# An Antibody Fv Against a RelE/StbE Family Toxin

An aspartate projects from a helix of the target, a RelE/StbE family addiction module toxin, one turn away from a phenylalanine. The starting antibody meets it with both a salt bridge and a hydrogen bond. Every structure and binding outcome here comes from computation rather than experiment.

Target sequence: MKYSLMYSEKAQKQLNKLDNSMKSKILKYIDQNLFDTDNPKKFGKPLRYNLKGFWRYRVENYRIIVKIEESELVILIVQIDKRDKIYI

Starting design: VH: QVQLVQSGAEVKKPGASVKVSCKASGYTFEMYSINWMRQAPGQGLEWMGWIRPYTGTTTYADKFQGRVTFTLDTSISTAYMELSRLRSDDTAVYYCARMDVISYEQPNVFDIWGQGTLVTVSS VL: DVVMTQSPLSLPVTLGQPASISCRSSQSLESFPGPTLLHWYLQKPGQSPQLLIYLVSKRASGVPDRFSGSGSGTDFTLKISRVEAEDVGVYYCMQARYPPFTFGQGTKLEIK

The predicted pose of the binder on its target:
């Protein structure tokens, strides 16, 4: 069963602010590990238990935060930022 | 000003291959995937798959898996679709269309299409 | 694969009269989170398809307000309040929720 991938407005804006080099690295990671996957959790870590359904992925000093909706087979990219700027 | 321009019509024999080009202009090529559709004479539209610009990552509809290859040449903002082992039922107009890979406002929308390339397969 | 079924397949309409096109999906296109990924394209005679309506009901840039879309779940409708000569062509609904993306068979709108 394959997951659909979607972007939040916040995540789109964050990606558009990145220089092309970092944007390319993050998009490659998403394409290779999250796009059309049947196992979205494989390379991620869950956020703390107050943030049920949220997972994080690492690309250099950036973090990709997603919401995984297993019953809907959806991965929502919620935000993408440097690790010291991530909050949920 | 934003446009996708495809290569000209092709006539092929069964068993041959065809490679259709799709040249982009007027926009940042890397920000959009290129999707390929086809339309047999008198028939509807059929999605063949897509290629994402940053990775060259492809997804092919199962019907075409093993016969189609999508490639990019980012230095000239051009996408290619190659279909092999052609049959007479591959006769169609082939379209490329762009899709914003991160759009929140228009997710999974084909907002700009190429003009189409007629491929005729006849014995 | 999600099957998209349009009705009618042929739609002769008198100029100035309303038109309605139905599109049904074989499974729900509702998405949580996220929008309903159902789009409409128009292919005018001799032209490539062009985006008409996206996300069920949103008009693409330059599309007149006589075009409207509605629906949810598996049932969607495109309406033209007053058909004009430039509206002639084939209308396609497309689901973009579940790859492979799939189109309806098309509805050919003609002036009678």
């Amino acid at each position: 069963m394959k997951y659909s991938l979607m972007y939040s407005e916040k995540a789109q804006k964050q990606l558009n602010k990145l220089d092309n080099s970092m944007k390319s690295k993050i998009l490659k990671y998403i394409d290779q590990n999250l796009f059309d996957t049947d196992n979205p959790k494989k390379f991620g870590k869950p956020l703390r238990y107050n943030l049920k359904g949220f997972w994080r992925y690492r690309v250099e000093n950036y973090r990709i935060i997603v919401k995984i909706e297993e019953s809907e087979l959806v991965i929502l990219i919620v935000q993408i930022d440097k690790r010291d700027k991530i909050y949920i | 000003q934003v446009q996708l321009v495809q290569s000209g019509a092709e006539v092929k024999k069964p068993g041959a291959s065809v490679k259709v080009s799709c040249k982009a202009s007027g926009y940042t090529f890397e920000m959009y995937s290129i999707n390929w559709m086809r339309q047999a004479p008198g028939q509807g539209l059929e999605w063949m798959g897509w290629i994402r610009p940053y990775t060259g990552t492809t997804t092919y509809a199962d019907k075409f898996q093993g016969r189609v290859t999508f490639t990019l040449d980012t230095s000239i903002s051009t996408a290619y679709m190659e279909l092999s082992r052609l049959r007479s039922d591959d006769t169609a107009v082939y379209y490329c269309a762009r899709m914003d890979v991160i759009s929140y406002e228009q997710p999974n929308v084909f907002d700009i299409w190429g003009q189409g390339t007629l491929v005729t397969v006849s014995s | 694969d999600v099957v998209m079924t349009q009705s009618p397949l042929s739609l002769p309409v008198t100029l100035g009269q309303p038109a309605s096109i139905s599109c049904r999906s074989s499974q729900s296109l509702e998405s949580f989170p996220g929008p309903t990924l159902l789009h409409w394209y128009l292919q005018k005679p001799g032209q490539s398809p062009q985006l008409l309506i996206y996300l069920v009901s949103k008009r693409a840039s330059g599309v007149p307000d006589r075009f409207s879309g509605s629906g949810s779940g598996t049932d969607f409708t495109l309406k033209i309040s007053r058909v004009e000569a430039e509206d002639v062509g084939v209308y396609y609904c497309m689901q973009a929720r579940y790859p492979p993306f799939t189109f309806g068979q098309g509805t050919k709108l003609e002036i009678k």

Numbering runs sequentially along each chain, without an antibody scheme. The aspartate is target D31. Each round edits the working design, the best variant so far.

## The helical face and its neighboring strands

Round 1. Judged against the working design, light-chain L37->F/R97->S confers greatly diminished predicted binding. Light-chain L37 only grazes target M6, while light-chain R97 hydrogen-bonds to target S4 and the backbone of target E72. Losing those bonds may matter, but the variant cannot be placed reliably, and neither edit is tested alone.

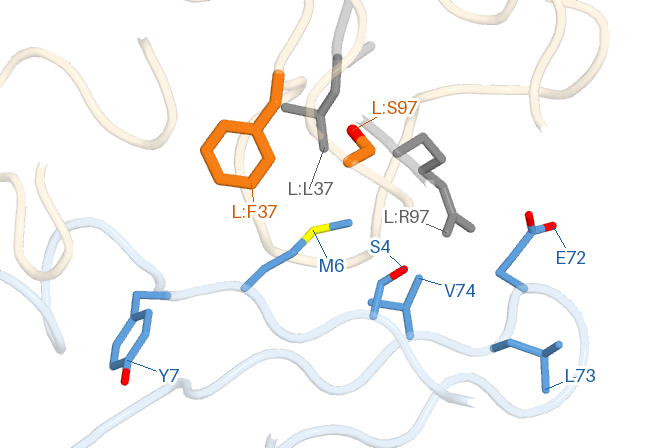
Light-chain L37->F/R97->S beside target S4, M6 and E72, with old side chains gray, new ones orange and target residues blue. In every panel, a dashed line is a polar contact in that particular model; the description keeps to bonds found in a majority of the models.

Round 2. It seems that heavy-chain T55->H is unfavorable to predicted binding. The threonine rests against target K28 and D31 and hydrogen-bonds to the latter. A bulkier ring may fit poorly here, though the modelled complex is too uncertain to show it.

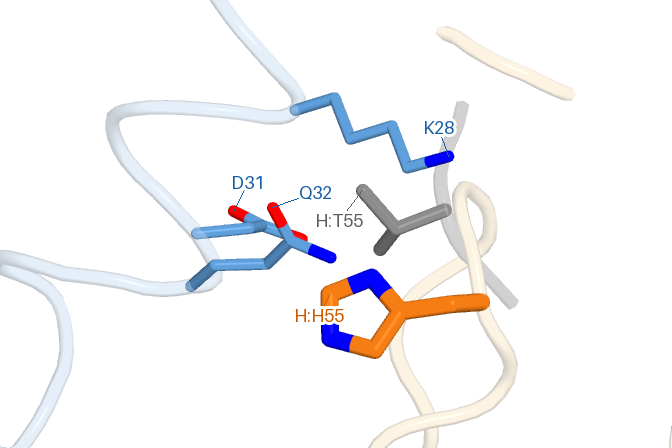
Heavy-chain T55->H beside target K28, D31 and Q32.

Round 3. Consider heavy-chain S103->G. It hurts predicted binding. The serine's light touch on target Q12 disappears, and heavy-chain E105 loses both its hydrogen bond to that glutamine and its proximity to target E9. Glycine's flexibility may unsettle the loop.

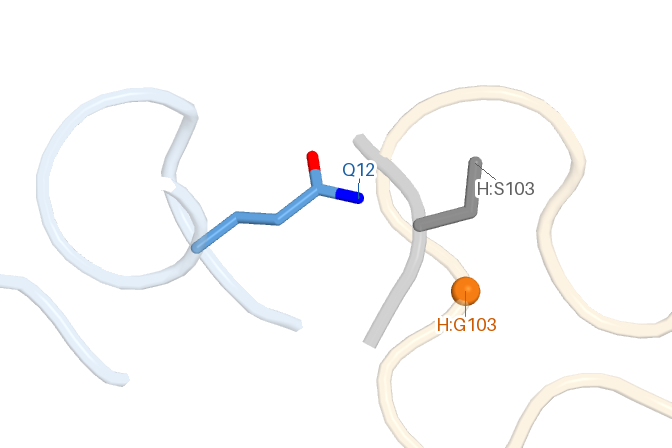
Heavy-chain S103->G beside target Q12.

Round 4. The edit is heavy-chain R52->N: predicted binding worsens sharply. The arginine lies against target D31 and forms the salt bridge. Asparagine, shorter and neutral, presumably cannot replace it, although no dependable arrangement emerges for the variant.

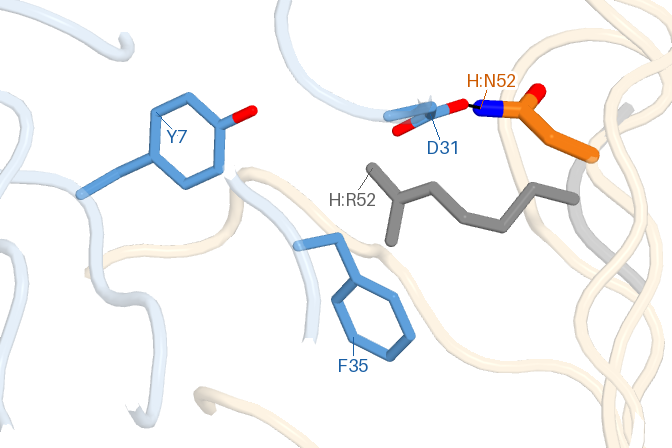
Heavy-chain R52->N beside target Y7, D31 and F35.

## Around target F35 and D36

Round 5. Carrying heavy-chain T55->S/light-chain P99->R, the binder is improved in predicted binding, and both edits enter the working design. Serine preserves the hydrogen bond to target D31 while giving up contact with target K28. Where proline has no lasting contact, arginine forms a salt bridge with target D36. That pairing is a plausible benefit, but this round cannot divide the credit.

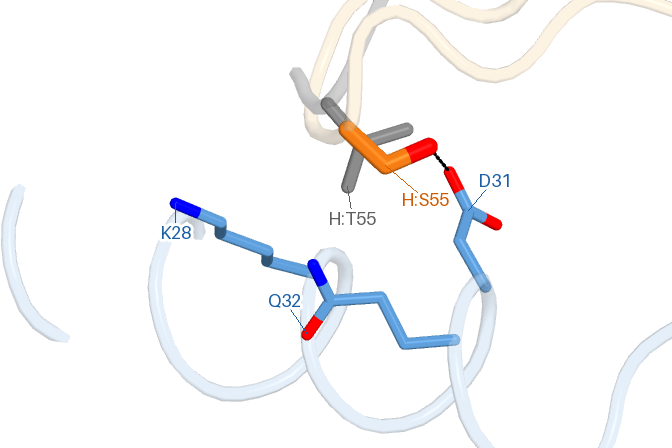
Heavy-chain T55->S beside target K28, D31 and Q32.

Round 6. Judged against the working design, heavy-chain T57->L/light-chain P33->I confers improved predicted binding, and both edits are kept. Leucine reaches target F35, giving the ring a nonpolar partner that threonine does not supply. Isoleucine retains proline's contacts with target E69 and V74 but leaves target L76, and light-chain S31 gains a hydrogen bond to target E72. Either edit could be responsible.

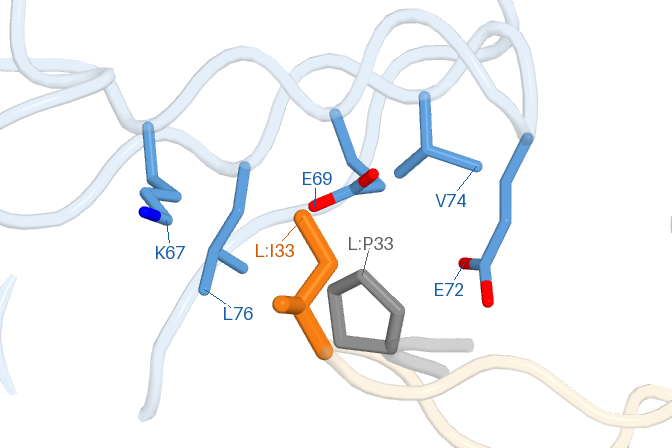
Light-chain P33->I beside target E69, E72, V74 and L76.

## Heavy-chain loops along the helices

Round 7. It seems that heavy-chain T59->R/Y104->K is unfavorable to predicted binding. Arginine turns a hydrogen bond with target D36 into a salt bridge and touches target F35. Lysine keeps tyrosine's contact with target E9 and backbone hydrogen bond to target Q12, but loses packing against target S8 and Q12. Light-chain hydrogen bonds to target E72 and S4 also vanish, so the losses may outweigh the new charge pair.

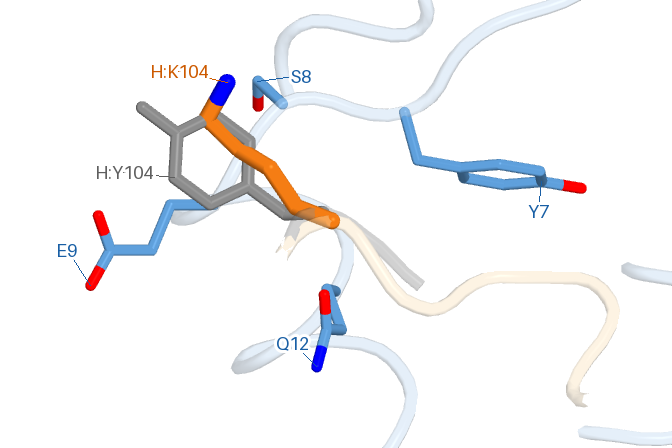
Heavy-chain Y104->K beside target S8, E9 and Q12.

Round 8. Consider heavy-chain I102->A. It leaves predicted binding about the same and is not kept. Isoleucine touches target Y7, Q12 and L15, whereas alanine reaches only the tyrosine. A new contact between heavy-chain V101 and target L27 may compensate.

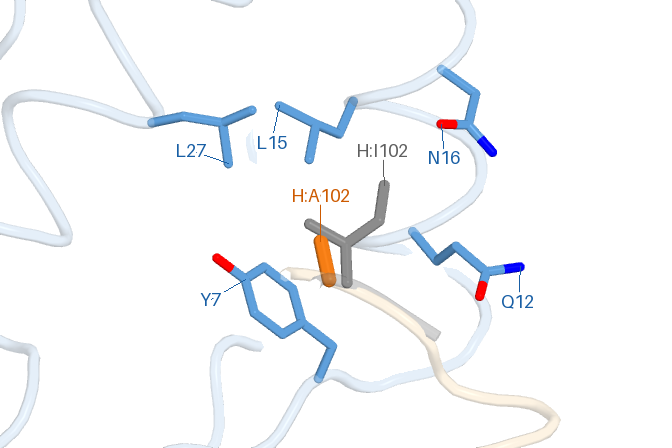
Heavy-chain I102->A beside target Y7, Q12, L15 and L27.

Round 9. The edit is heavy-chain M31->F: predicted binding improves, and it joins the working design. Methionine touches only target K23, while phenylalanine spreads across target N20, K23, S24 and L27. Hydrogen bonds form from heavy-chain E30 to target S24 and from heavy-chain Y54 to target D31, although light-chain R99 loses its salt bridge. The broad ring probably seats this edge of the antibody against the helix.

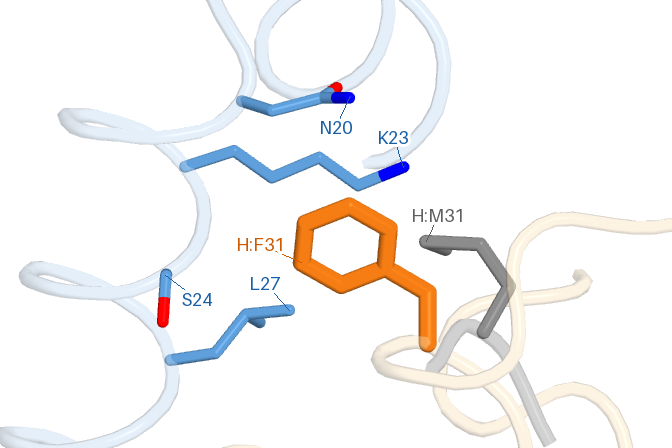
Heavy-chain M31->F beside target N20, K23, S24 and L27.

Round 10. Carrying heavy-chain Y104->F, the binder is essentially unchanged in predicted binding, and tyrosine stays. Both residues lie against target S8 and E9 and make the backbone hydrogen bond to target Q12, suggesting that the hydroxyl is dispensable.

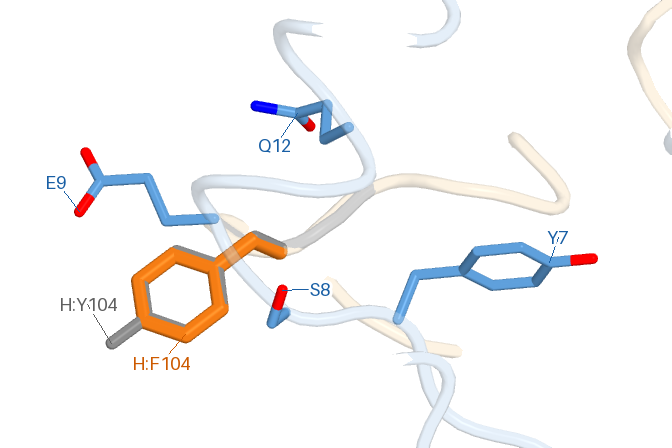
Heavy-chain Y104->F beside target S8, E9 and Q12.

Round 11. Judged against the working design, heavy-chain Y54->L/Y104->L confers greatly diminished predicted binding. Heavy-chain L54 stays on the helix but loses tyrosine's packing and hydrogen bond with target D31. Heavy-chain L104 leaves target S8 and E9, touching target Q12 without the backbone bond. Flat rings may suit these surfaces better than branched chains, though the separate costs are unknown.

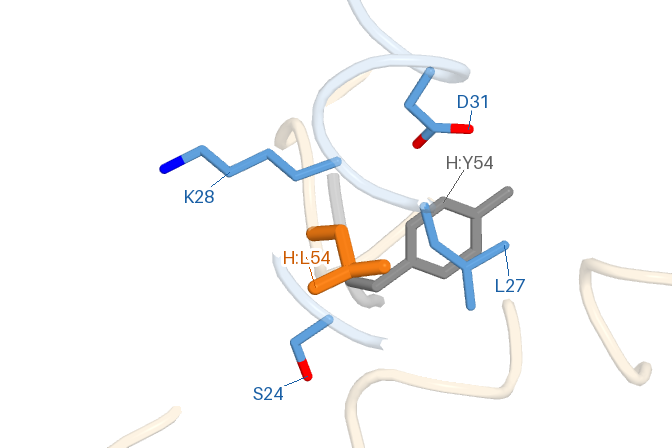
Heavy-chain Y54->L beside target S24, L27, K28 and D31.

Round 12. It seems that heavy-chain F31->V is strongly unfavorable to predicted binding. Valine merely brushes target K23, and the hydrogen bonds from heavy-chain E30 and Y54 disappear. Nonpolar character apparently is not enough without the reach to cover the helix.

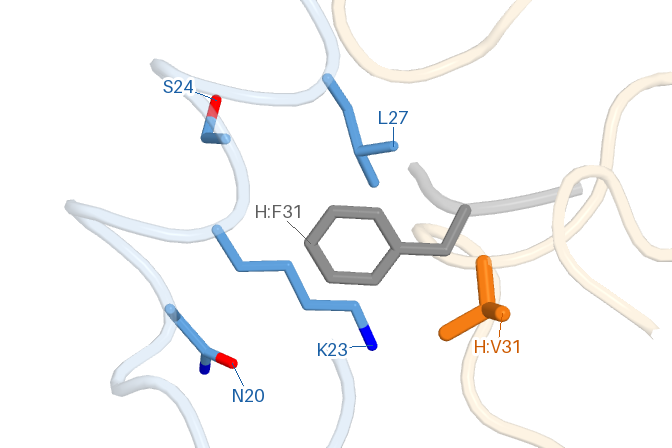
Heavy-chain F31->V beside target N20, K23, S24 and L27.

## The flanks of the site

Round 13. Consider heavy-chain F31->Y/light-chain R97->Y. The pair badly hurts predicted binding. Heavy-chain Y31 exchanges phenylalanine's broad packing for a hydrogen bond to target N20, and heavy-chain E30 and Y54 again lose their bonds. Light-chain Y97 keeps arginine's backbone-mediated bonds and adds packing against target S4, M6 and V74. The contacts point toward the heavy-chain edit as the cause, without isolating it.

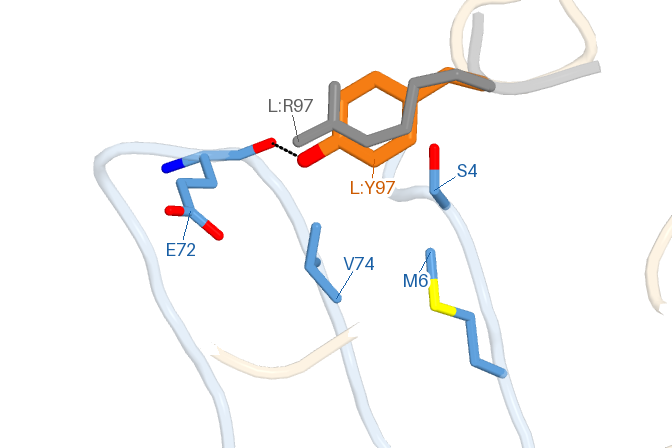
Light-chain R97->Y beside target S4, M6, E72 and V74.

Round 14. The edits are heavy-chain F31->N/light-chain I33->W: predicted binding worsens sharply. Asparagine offers only a hydrogen bond to target K23 in place of the ring's packing. Tryptophan stays against target K67 and E69 and hydrogen-bonds to the latter, but loses target V74. Both trade packing for a polar bond, which may gain little where water competes.

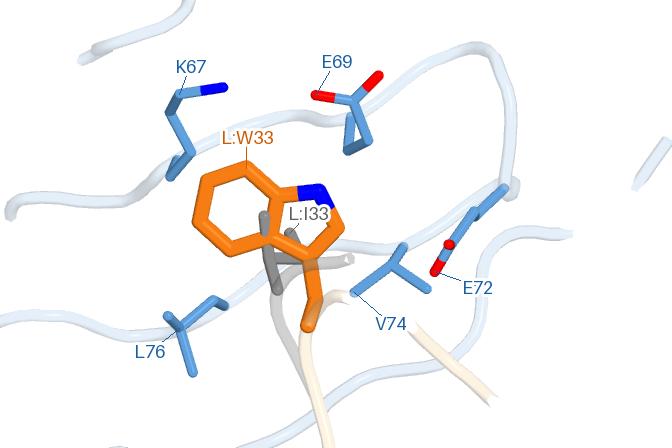
Light-chain I33->W beside target K67, E69 and V74.

Round 15. Carrying heavy-chain E30->T/E105->Y, the binder is severely impaired in predicted binding. Threonine loses the hydrogen bond to target S24. Tyrosine removes a like-charge approach to target E9, hydrogen-bonding to it and packing against target E9 and Q12, but forfeits glutamate's bond to the glutamine. Heavy-chain Y54 also loses its bond to target D31. Together, these losses may exceed any electrostatic relief.

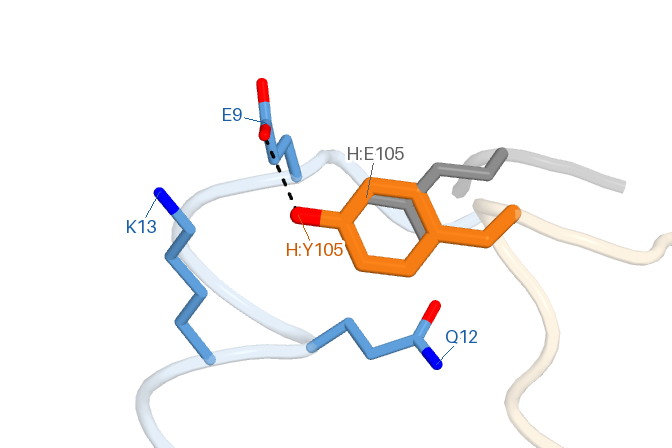
Heavy-chain E105->Y beside target E9, Q12 and K13.

Round 16. It seems that light-chain R99->S is unfavorable to predicted binding. Arginine here lies against target K2 and F35 and hydrogen-bonds to the backbone of target Y3, whereas serine makes no lasting contact. The long side chain thus appears useful even without a salt bridge.

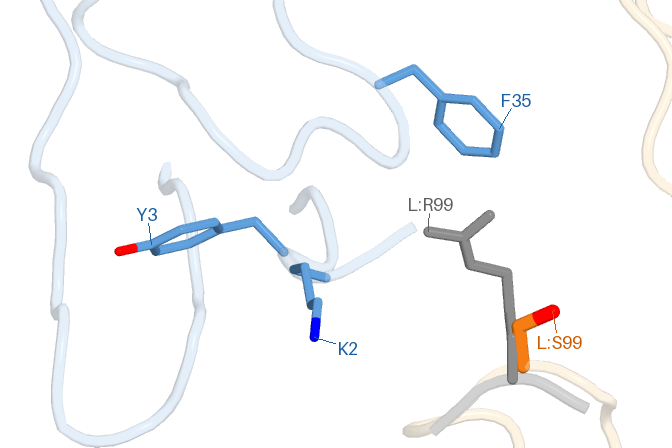
Light-chain R99->S beside target K2, Y3 and F35.

## The whole interface

The best design comes from round 9 and carries heavy-chain M31->F/T55->S/T57->L with light-chain P33->I/P99->R. It is predicted to bind far better than the start, with a confidently modelled interface.

Final design: VH: QVQLVQSGAEVKKPGASVKVSCKASGYTFEFYSINWMRQAPGQGLEWMGWIRPYSGLTTYADKFQGRVTFTLDTSISTAYMELSRLRSDDTAVYYCARMDVISYEQPNVFDIWGQGTLVTVSS VL: DVVMTQSPLSLPVTLGQPASISCRSSQSLESFIGPTLLHWYLQKPGQSPQLLIYLVSKRASGVPDRFSGSGSGTDFTLKISRVEAEDVGVYYCMQARYRPFTFGQGTKLEIK

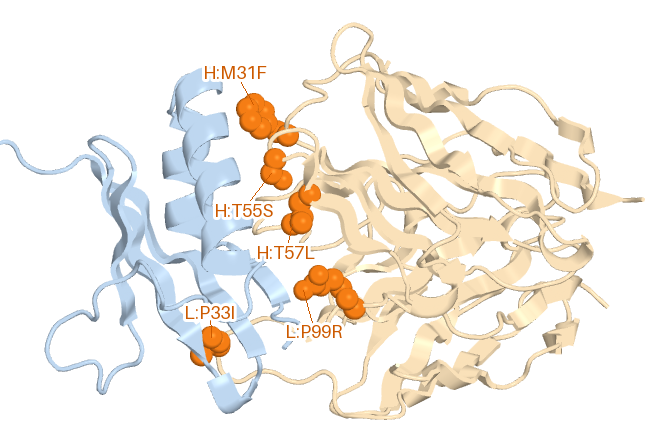
The final complex, with the target pale blue, the binder pale orange and side chains that differ from the start as orange spheres.

The predictions favor surrounding target D31 with a positive charge and hydroxyl groups: arginine at heavy-chain 52, tyrosine at 54, and serine or threonine at 55. Along target N20 to L27, they favor phenylalanine's broad nonpolar face at heavy-chain 31. Beside target F35 they favor a long arginine at light-chain 99. Leucine at heavy-chain 57 and isoleucine at light-chain 33 are supported as a pair, and the best design retains light-chain hydrogen bonds to target S4 and E72.

Heavy-chain 104 accepts tyrosine or phenylalanine, and heavy-chain 102 tolerates alanine. The predictions disfavor glycine at heavy-chain 103, histidine at heavy-chain 55, and short replacements at heavy-chain 31, heavy-chain 52 or light-chain 99. They also caution against adding a salt bridge or hydrogen bond at the expense of ring packing and the bonds around it.